# Side-chain replacements in a minibinder against a Devosia UbiC-associated domain

The starting design was an 81-residue minibinder, modelled against a UbiC transcription regulator-associated domain-containing protein from Devosia, possibly a single domain of it.

Target sequence: MPSFKIIDLRSGIIEPEVHTEARSPEMAAEQALGLKLVRAGNPRNLVCRVYWQEATNTNMVRLYSKSEHPR

Starting design: QLTEQELLQLFEEIADVIAELLAGGGDVPPNVEFQFNPNPDPNGEIPFRLRVGRRVRFFRFRLRDLRRILRRLRRRLRRRQ

Backbone model:
């Protein structure tokens, strides 16, 4: 299973990198942050960026909360 | 010269400005994904693939030019406003 680096953007000051293994960036972020996240949303609902490597490439996606006030 | 963290930050900022330029003031927030190969090719260029919503764009950037490209993109975005 790929390893993902999750950067929680909500804190603003401390950016601890979280590394977790999962089948997808959405699952990795859910495991790390406890939220169900999606790849598209309102900018105010932006939660994190997720990075992972595939062969020689570095990938990034942005993940958003589904609701205005995630748990 | 650039660290991995600095490289990631520059591409994130470039992706942000390009996504805003492509959105054209629309309020539908598209998904933003990118992929790049951190190993420059023999011409010193890095392939960069950017997805904004359903649009996919391909770029080739020289590492030494990334900050200048970002400044030009930011200038273009400000002129639109």
């Amino acid at each position: 299973m790929p390893s993902f680096k999750i950067i929680d953007l909500r804190s603003g000051i401390i950016e601890p990198e979280v590394h977790t293994e999962a089948r997808s960036p959405e699952m990795a972020a859910e495991q790390a942050l406890g939220l169900k996240l999606v790849r598209a949303g309102n900018p105010r609902n932006l939660v994190c960026r997720v990075y992972w490597q595939e062969a020689t490439n570095t990938n990034m996606v942005r993940l958003y909360s589904k609701s205005e006030h995630p748990r | 010269q650039l660290t991995e963290q600095e490289l990631l930050q520059l591409f994130e900022e470039i992706a942000d400005v390009i996504a805003e330029l492509l959105a054209g003031g629309g309020d539908v927030p598209p998904n933003v994904e990118f992929q790049f190969n951190p190993n420059p090719d023999p011409n010193g260029e890095i392939p960069f693939r950017l997805r904004v919503g359903r649009r996919v764009r391909f770029f080739r950037f020289r590492l030494r030019d990334l900050r200048r490209i970002l400044r030009r993109l930011r200038r273009r975005l400000r002129r639109r406003q």

The binder's first strand paired with a target strand, with backbone hydrogen bonds from Phe34 to target Met60 and from Phe36 to target Thr58. Its first helix set Leu8, Glu12 and Asp16 against target Tyr51, Arg49 and Arg62, and the intervening loop lay near target Arg39 and Gly41.

All structures and binding effects described here were computed, not measured. Each candidate was built from and compared with the best design so far, called the reference, initially the starting design.

## Gln35 to Glu

Binder Gln35 lay against target Asn57 and Asn59, hydrogen bonding to the latter. With Glu in its place, the modelled binder appeared to bind less tightly. The hydrogen bond moved to Asn57, and these neutral amides probably offered little compensation for a charge.

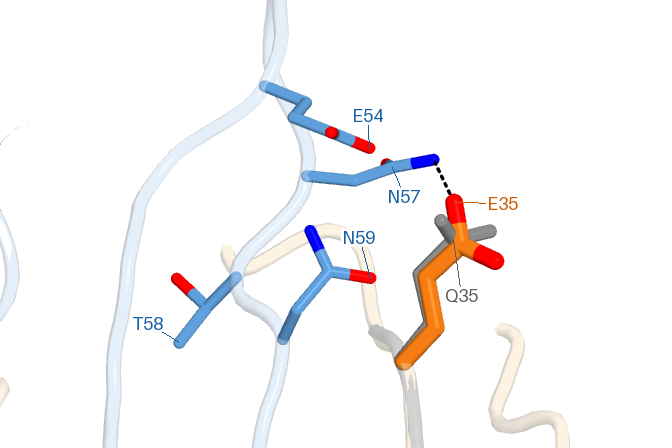
Gln35 to Glu beside target Asn57 and Asn59, with the old side chain gray, the new one orange and target residues blue. The close-ups each come from a single predicted structure, whose polar contacts are dashed; the text goes by what most predictions agree on, which may be fewer bonds.

## Phe34 to Asn, Phe36 to Tyr and Pro38 to Ala

The two phenylalanines rested on target Met60 and Thr58, while Pro38 only grazed target Thr56 and Thr58. When the three replacements were modelled, the complex was greatly destabilized. No reliable arrangement emerged, so the responsible change could not be identified.

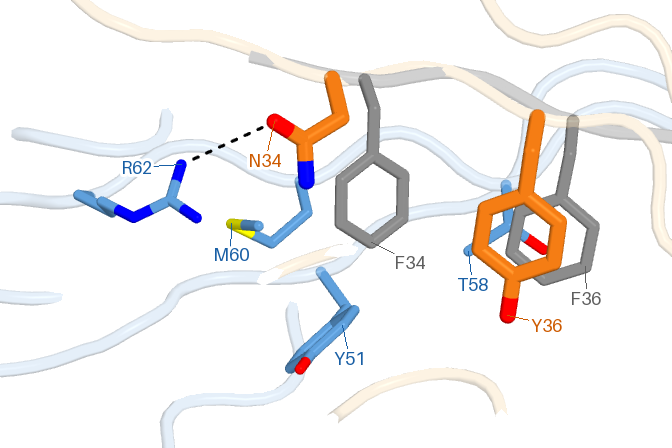
Phe34 to Asn and Phe36 to Tyr, with target Tyr51, Thr58, Met60 and Arg62.

## Asp16 to Glu, Asn31 to Glu and Glu33 to Gln

Asp16 formed a salt bridge with target Arg62, and Asn31 touched target Arg39. Glu33 was paired with that same Arg39 and lay on target Val61. Our model suggested that these replacements hindered recognition of the target. The binder's placement was uncertain, leaving no contacts to explain the loss.

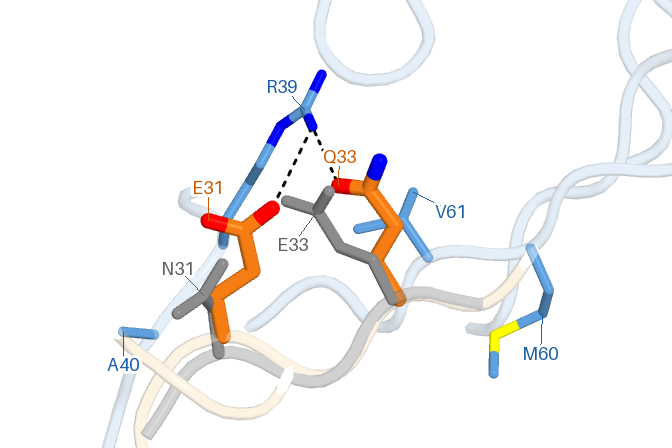
Glu33 to Gln and Asn31 to Glu, near target Arg39 and Val61.

## Asn31 to Tyr, Glu33 to Lys and Gln35 to Met

These binder residues held target Arg39, Val61, Asn57 and Asn59. The computed binding call for replacing all three was essentially no change, and the reference stood. Lys33 gave up the salt bridge but reached target Trp52, and Met35 kept only its packing. New bonds from Tyr31 to target Arg39 and Asp16 to target Arg49 may have offset the losses.

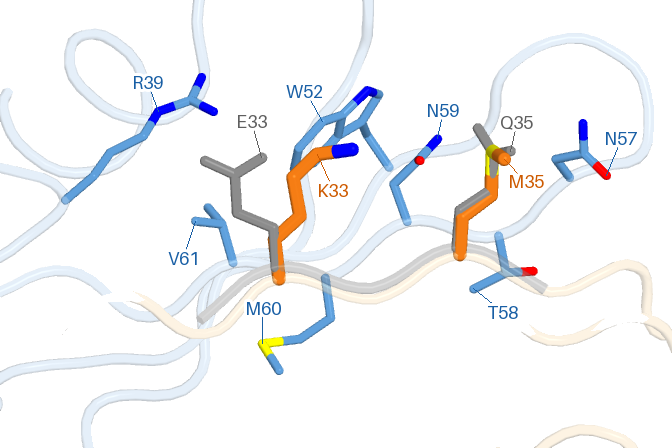
Glu33 to Lys and Gln35 to Met, with target Arg39, Trp52, Asn57, Asn59 and Val61.

## Phe34 to Trp

Phe34 met target Met60 through both backbone and ring. With Trp there, the binder was predicted to bind less tightly. It could not be placed reliably, perhaps because the larger indole did not fit against the target's sheet.

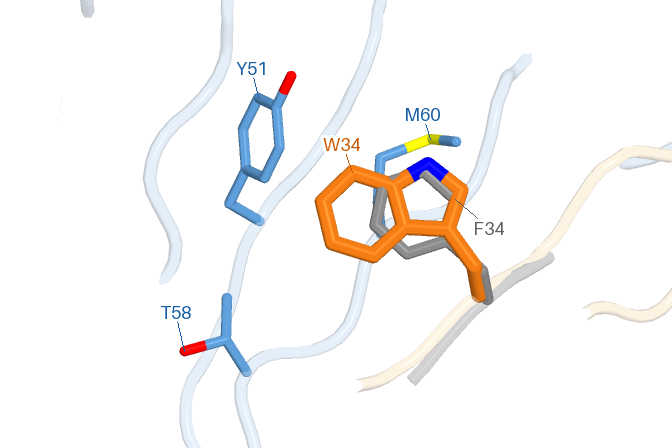
Phe34 to Trp, with target Tyr51, Thr58 and Met60.

## Phe34 to Tyr

This replacement added a hydroxyl to the ring lying on target Met60. When it was modelled, the complex was stabilized, and the candidate became the reference. Tyr34 kept the Met60 contacts while packing and hydrogen bonding with target Tyr51. Binder Glu12 exchanged its bond to Tyr51 for a salt bridge with target Arg62. A polar tip probably suited this partly polar surface.

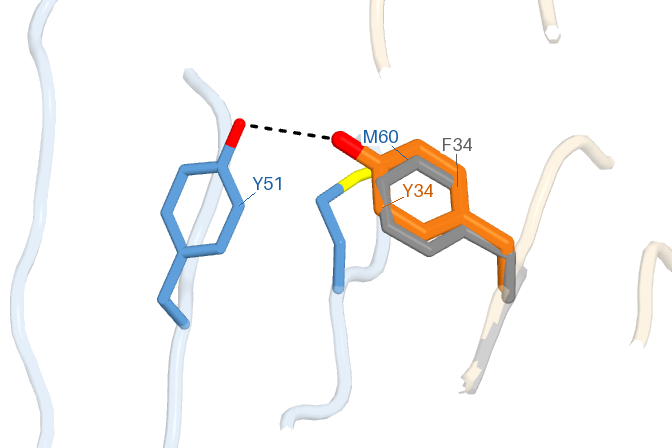
Phe34 to Tyr, beside target Tyr51 and Met60.

## Glu33 to Gln and Tyr34 to Phe

Glu33 engaged target Arg39 and Val61, and Tyr34 spanned target Tyr51 and Met60. Our model suggested that the two replacements strongly hindered recognition. Phe34 lost Tyr51, and Gln33 reduced the salt bridge to a hydrogen bond. The loss exceeded the earlier gain from Tyr34, so Gln33 may also have contributed.

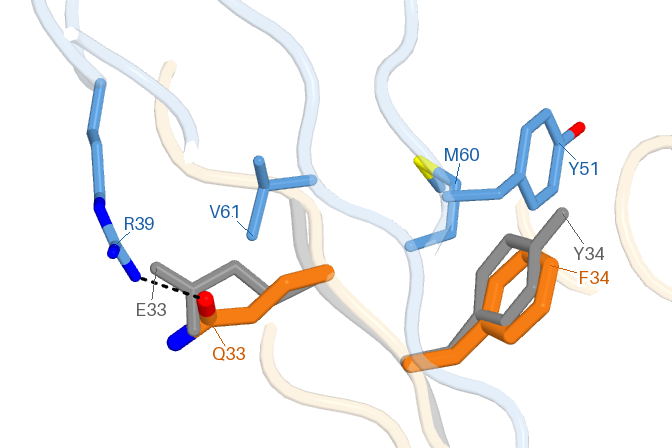
Tyr34 to Phe and Glu33 to Gln, with target Arg39, Tyr51, Met60 and Val61.

## Phe36 to Arg and Asn37 to His

At the end of the binder's strand, Phe36 paired with target Thr58 and Asn37 hydrogen bonded to target Thr56. The computed binding call for these replacements was a large loss. No dependable pose was found, although either change could have disturbed this end of the pairing.

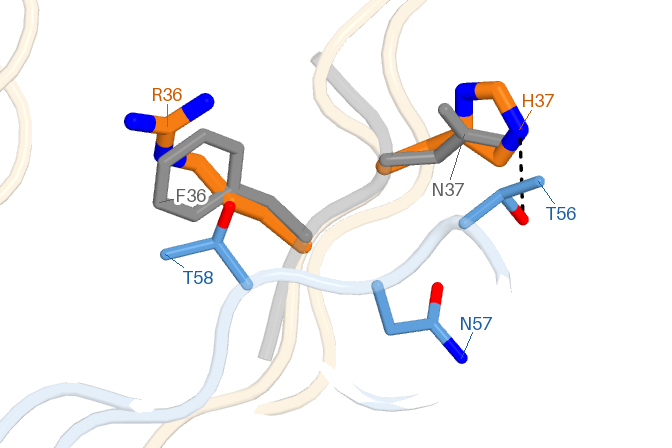
Phe36 to Arg and Asn37 to His, with target Thr56, Asn57 and Thr58.

## Leu8 to Tyr, Tyr34 to Glu and Gln35 to Tyr

Leu8 and Tyr34 both touched target Tyr51, Tyr34 also held target Met60, and Gln35 faced target Asn57 and Asn59. With all three replaced, the modelled binder appeared to bind far less tightly. Its position was unresolved, and the effects could not be separated.

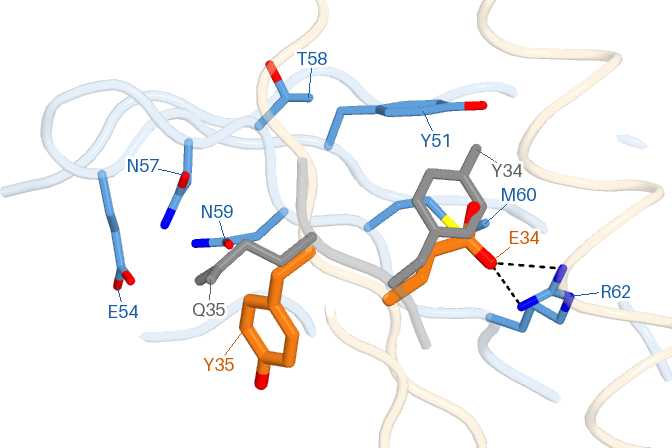
Tyr34 to Glu and Gln35 to Tyr, with target Tyr51, Asn57, Asn59, Met60 and Arg62.

## Leu8 to Gln, Glu12 to Asp and Phe36 to Tyr

Leu8 lay on target Tyr51, Glu12 bridged target Arg49 and Arg62, and Phe36 covered target Thr58. When these replacements were modelled, the complex was destabilized. Gln8 bonded to target Lys5, and Tyr36 preserved the strand contacts. Asp12 kept Arg49 and bonded to Tyr51 but no longer reached Arg62, while binder Tyr34 lost Tyr51. The shorter acid was a plausible, unproven cause.

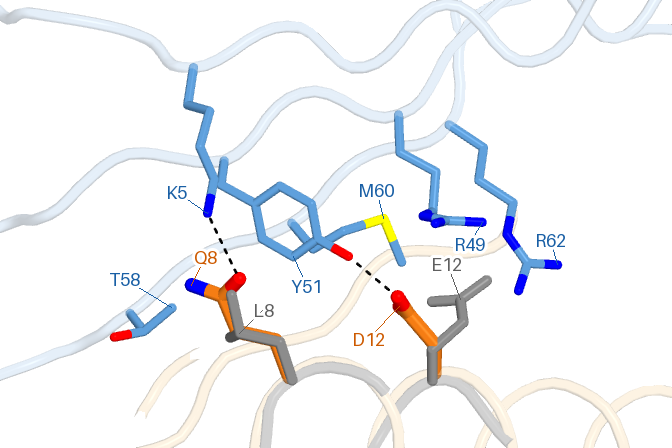
Glu12 to Asp and Leu8 to Gln, with target Lys5, Arg49, Tyr51 and Arg62.

## Tyr34 to Arg

Tyr34 linked target Tyr51 and Met60. Our model suggested that Arg here severely hindered recognition. No trustworthy pose resulted, but repulsion from nearby target Arg62 would be a reasonable explanation.

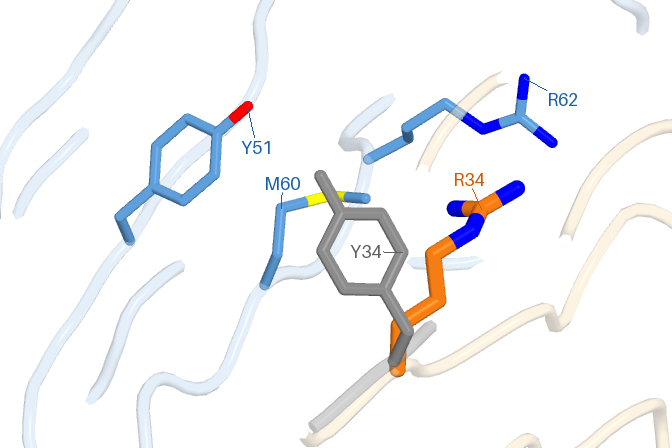
Tyr34 to Arg, with target Tyr51, Met60 and Arg62.

## Pro30 to Ile, Val32 to Ile and Glu33 to Lys

In the reference, Pro30 touched target Ala40, Gly41 and Tyr64, Val32 paired with target Arg62, and Glu33 held target Arg39 and Val61. The computed binding call for this set was a loss. Ile30 had only a backbone bond to Gly41, Ile32 behaved like valine, and Lys33 traded Arg39 for target Trp52 and Asn59. Binder Leu8 and Tyr34 both lost interactions with target Tyr51, suggesting a wider shift of the interface.

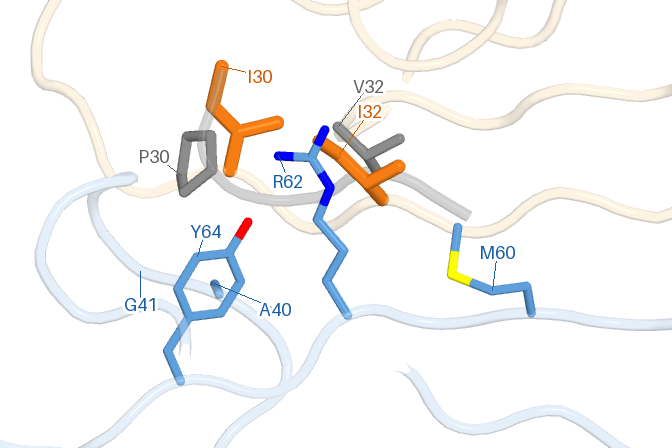
Pro30 to Ile and Val32 to Ile, with target Ala40, Gly41, Arg62 and Tyr64.

## Tyr34 to Ile

The ring of Tyr34 extended from target Met60 to Tyr51. With Ile instead, the binder was predicted to bind less tightly. Ile34 retained the Met60 contacts but lost Tyr51, implying that strand pairing and hydrophobic packing could not substitute for a polar reach.

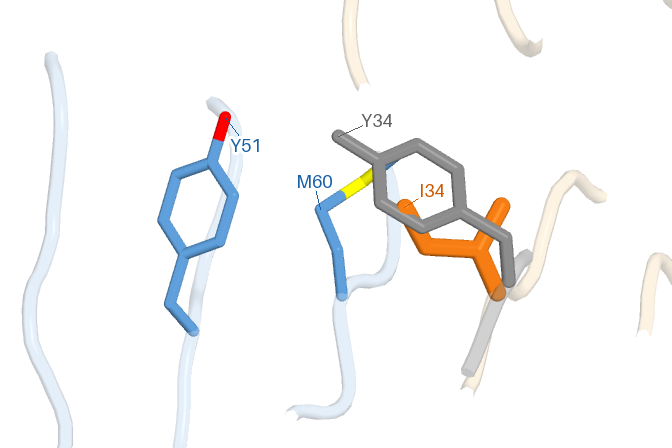
Tyr34 to Ile, beside target Tyr51 and Met60.

## Pro29 to Met

Pro29, in the binder's loop, had no persistent target contact in the reference. When Met was modelled there, the complex was stabilized, and this candidate became the reference. Met29 formed a backbone hydrogen bond with target Gly41 and packed against target Tyr64. Binder Asp27 and Val28 engaged target Asn42 and Gly41, although Pro30 lost some packing. Proline lacks a backbone NH and restricts the chain, so its removal probably let the two loops pair.

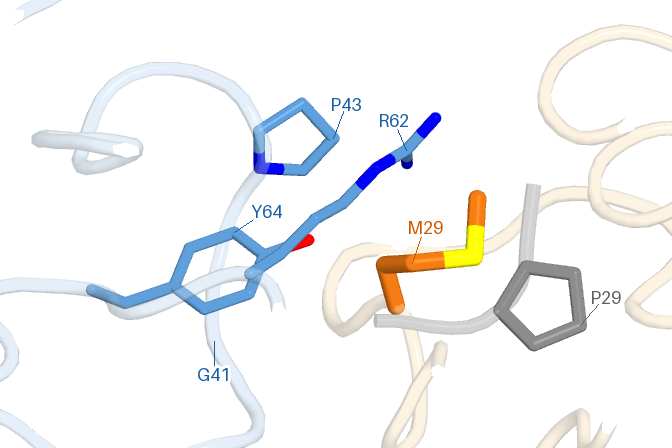
Pro29 to Met, with target Gly41, Pro43 and Tyr64.

## Tyr34 to Glu and Phe36 to Tyr

Tyr34 still held target Tyr51 and Met60, and Phe36 rested on target Thr58. Our model suggested that these replacements enhanced recognition, and both passed into the reference. Glu34 kept Met60 and formed a salt bridge with target Arg62, while binder Glu12 gave up its own bridge to Arg62 and bonded to Tyr51 again. Tyr36 made the same contacts as Phe, pointing to the new charge pair as the likelier cause. Both replacements had appeared in poorer candidates, so their value evidently depended on the surrounding sequence.

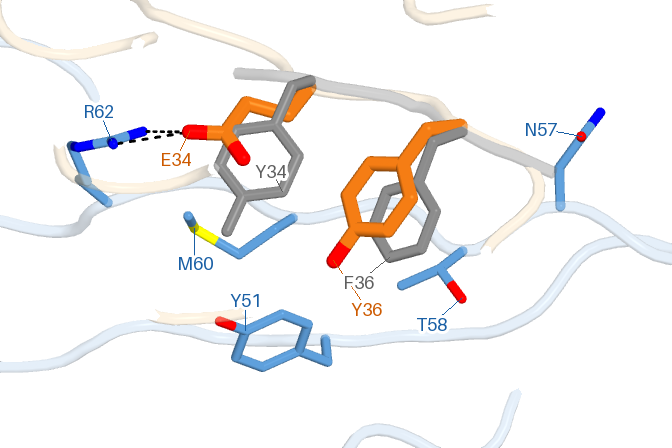
Tyr34 to Glu and Phe36 to Tyr, with target Tyr51, Thr58, Met60 and Arg62.

## Leu8 to Gln, Val28 to Glu and Leu63 to Pro

Leu8 now only brushed target Tyr51, Val28 lay on target Ala40 and Gly41, and Leu63, in the binder's second helix, had no lasting target contact. The computed binding call was a gain, and all three replacements were carried forward. Gln8 packed and hydrogen bonded with Tyr51, Glu28 touched only Gly41, and Pro63 stayed off the interface. The new bond may have helped, but no replacement was isolated, and proline usually strains a helix.

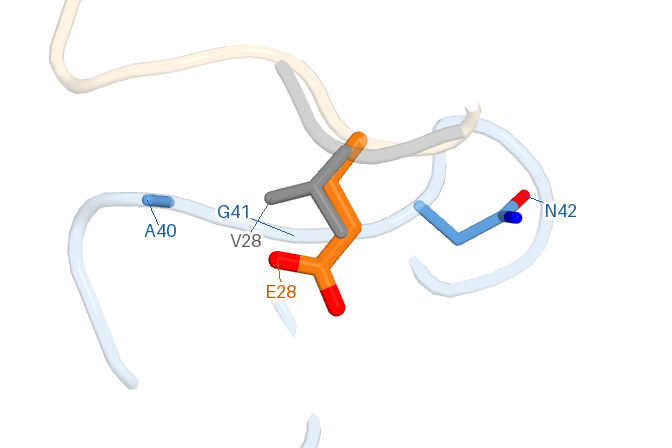
Val28 to Glu, with target Ala40, Gly41 and Asn42.

## Ala15 to Ser, Asp16 to Phe and Met29 to Pro

Ala15 grazed target Arg62, with which Asp16 formed a salt bridge, and Met29 bonded to target Gly41 while touching target Pro43. With these replacements, the modelled binder appeared to bind much less tightly. Ser15 hydrogen bonded to Arg62 and Phe16 packed against it, but the bridge was gone. Pro29 touched the target's loop without the backbone bond. Packing seemingly failed to make up for the lost polar interactions.

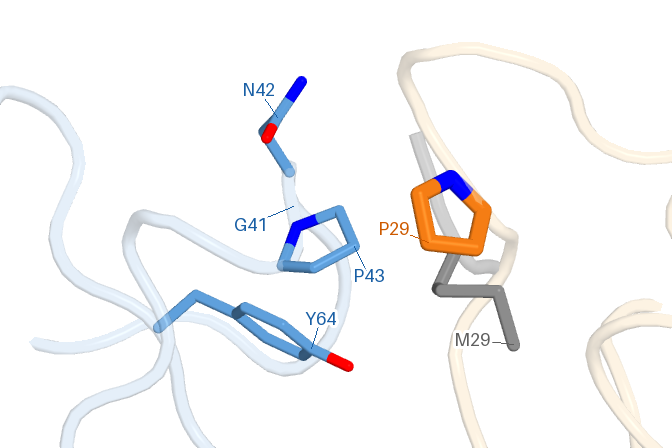
Met29 to Pro, with target Gly41, Asn42, Pro43 and Tyr64.

## Glu34 to Met

Glu34 combined contact with target Met60 and a salt bridge to target Arg62. When Met was modelled instead, the complex was strongly destabilized. The Met60 contacts survived, but the bridge disappeared, and binder Glu12 lost Met60 and Arg62. Because Met is similar in length, this single replacement implicated the carboxylate.

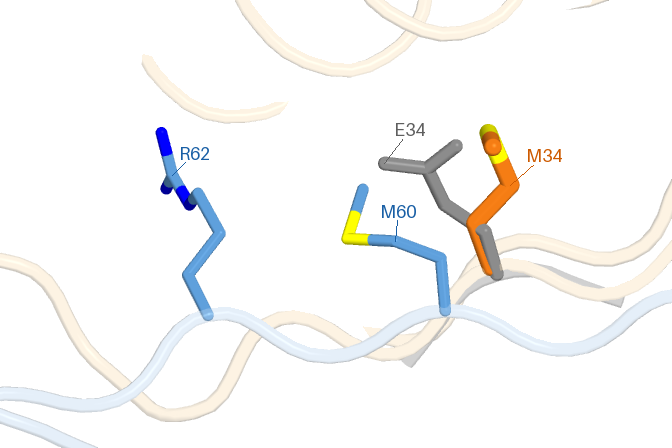
Glu34 to Met, beside target Met60 and Arg62.

## Gln8 to Leu, Met29 to Asp and Glu34 to Phe

Gln8 bonded to target Tyr51, Met29 held target Gly41 and Pro43, and Glu34 engaged target Met60 and Arg62. Our model suggested that replacing them greatly hindered recognition. Asp29 kept the loop contacts and added a hydrogen bond to target Tyr64, whereas Leu8 and Phe34 lost their side-chain polar interactions. As with Met34, the missing salt bridge was a likely contributor.

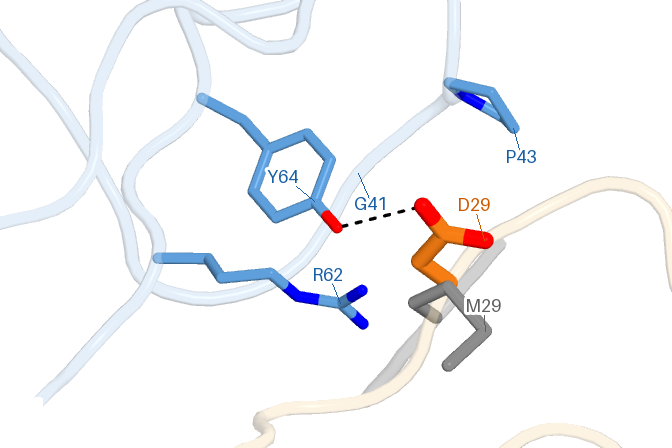
Met29 to Asp, with target Gly41, Pro43, Arg62 and Tyr64.

## The resulting design and the target's preferences

The best design came from the candidate with Leu8 to Gln, Val28 to Glu and Leu63 to Pro, and also carried Pro29 to Met, Phe34 to Glu and Phe36 to Tyr. It was predicted to bind far better than the starting design, through a confidently modelled interface.

Final design: QLTEQELQQLFEEIADVIAELLAGGGDEMPNVEEQYNPNPDPNGEIPFRLRVGRRVRFFRFRPRDLRRILRRLRRRLRRRQ

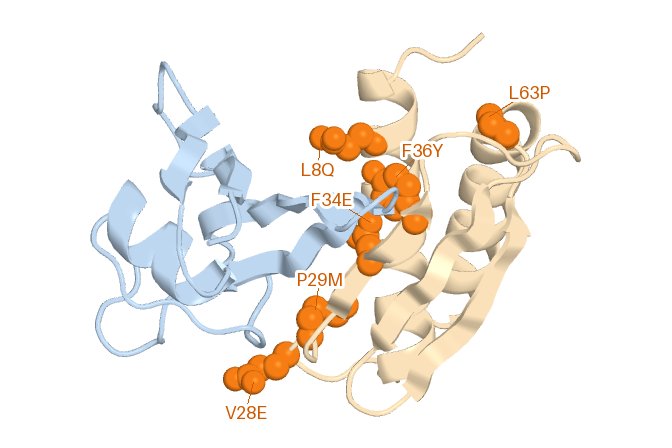
The whole final complex, with the target pale blue, the binder pale orange and side chains that differ from the start as orange spheres.

The predictions favored a binder strand paired with target Thr58 and Met60, supported by acids facing the target's arginines. Binder position 34 was the clearest determinant: Tyr reaching target Tyr51 outperformed Phe, and Glu reaching target Arg62 served best in the later designs. Trp, Ile, Met and especially Arg were disfavored there. The best design also kept Glu12 against target Arg49, Asp16 against Arg62 and Glu33 against Arg39, although these were changed only in combinations, and Lys33 was tolerated once.

Elsewhere, the predictions favored a non-proline residue such as Met at binder position 29 to bond with target Gly41, neutral Gln over Glu at 35, Phe or Tyr at 36, and, more tentatively, Gln at 8 beside target Tyr51. The main change to avoid was exchanging a well-placed polar interaction for hydrophobic packing alone.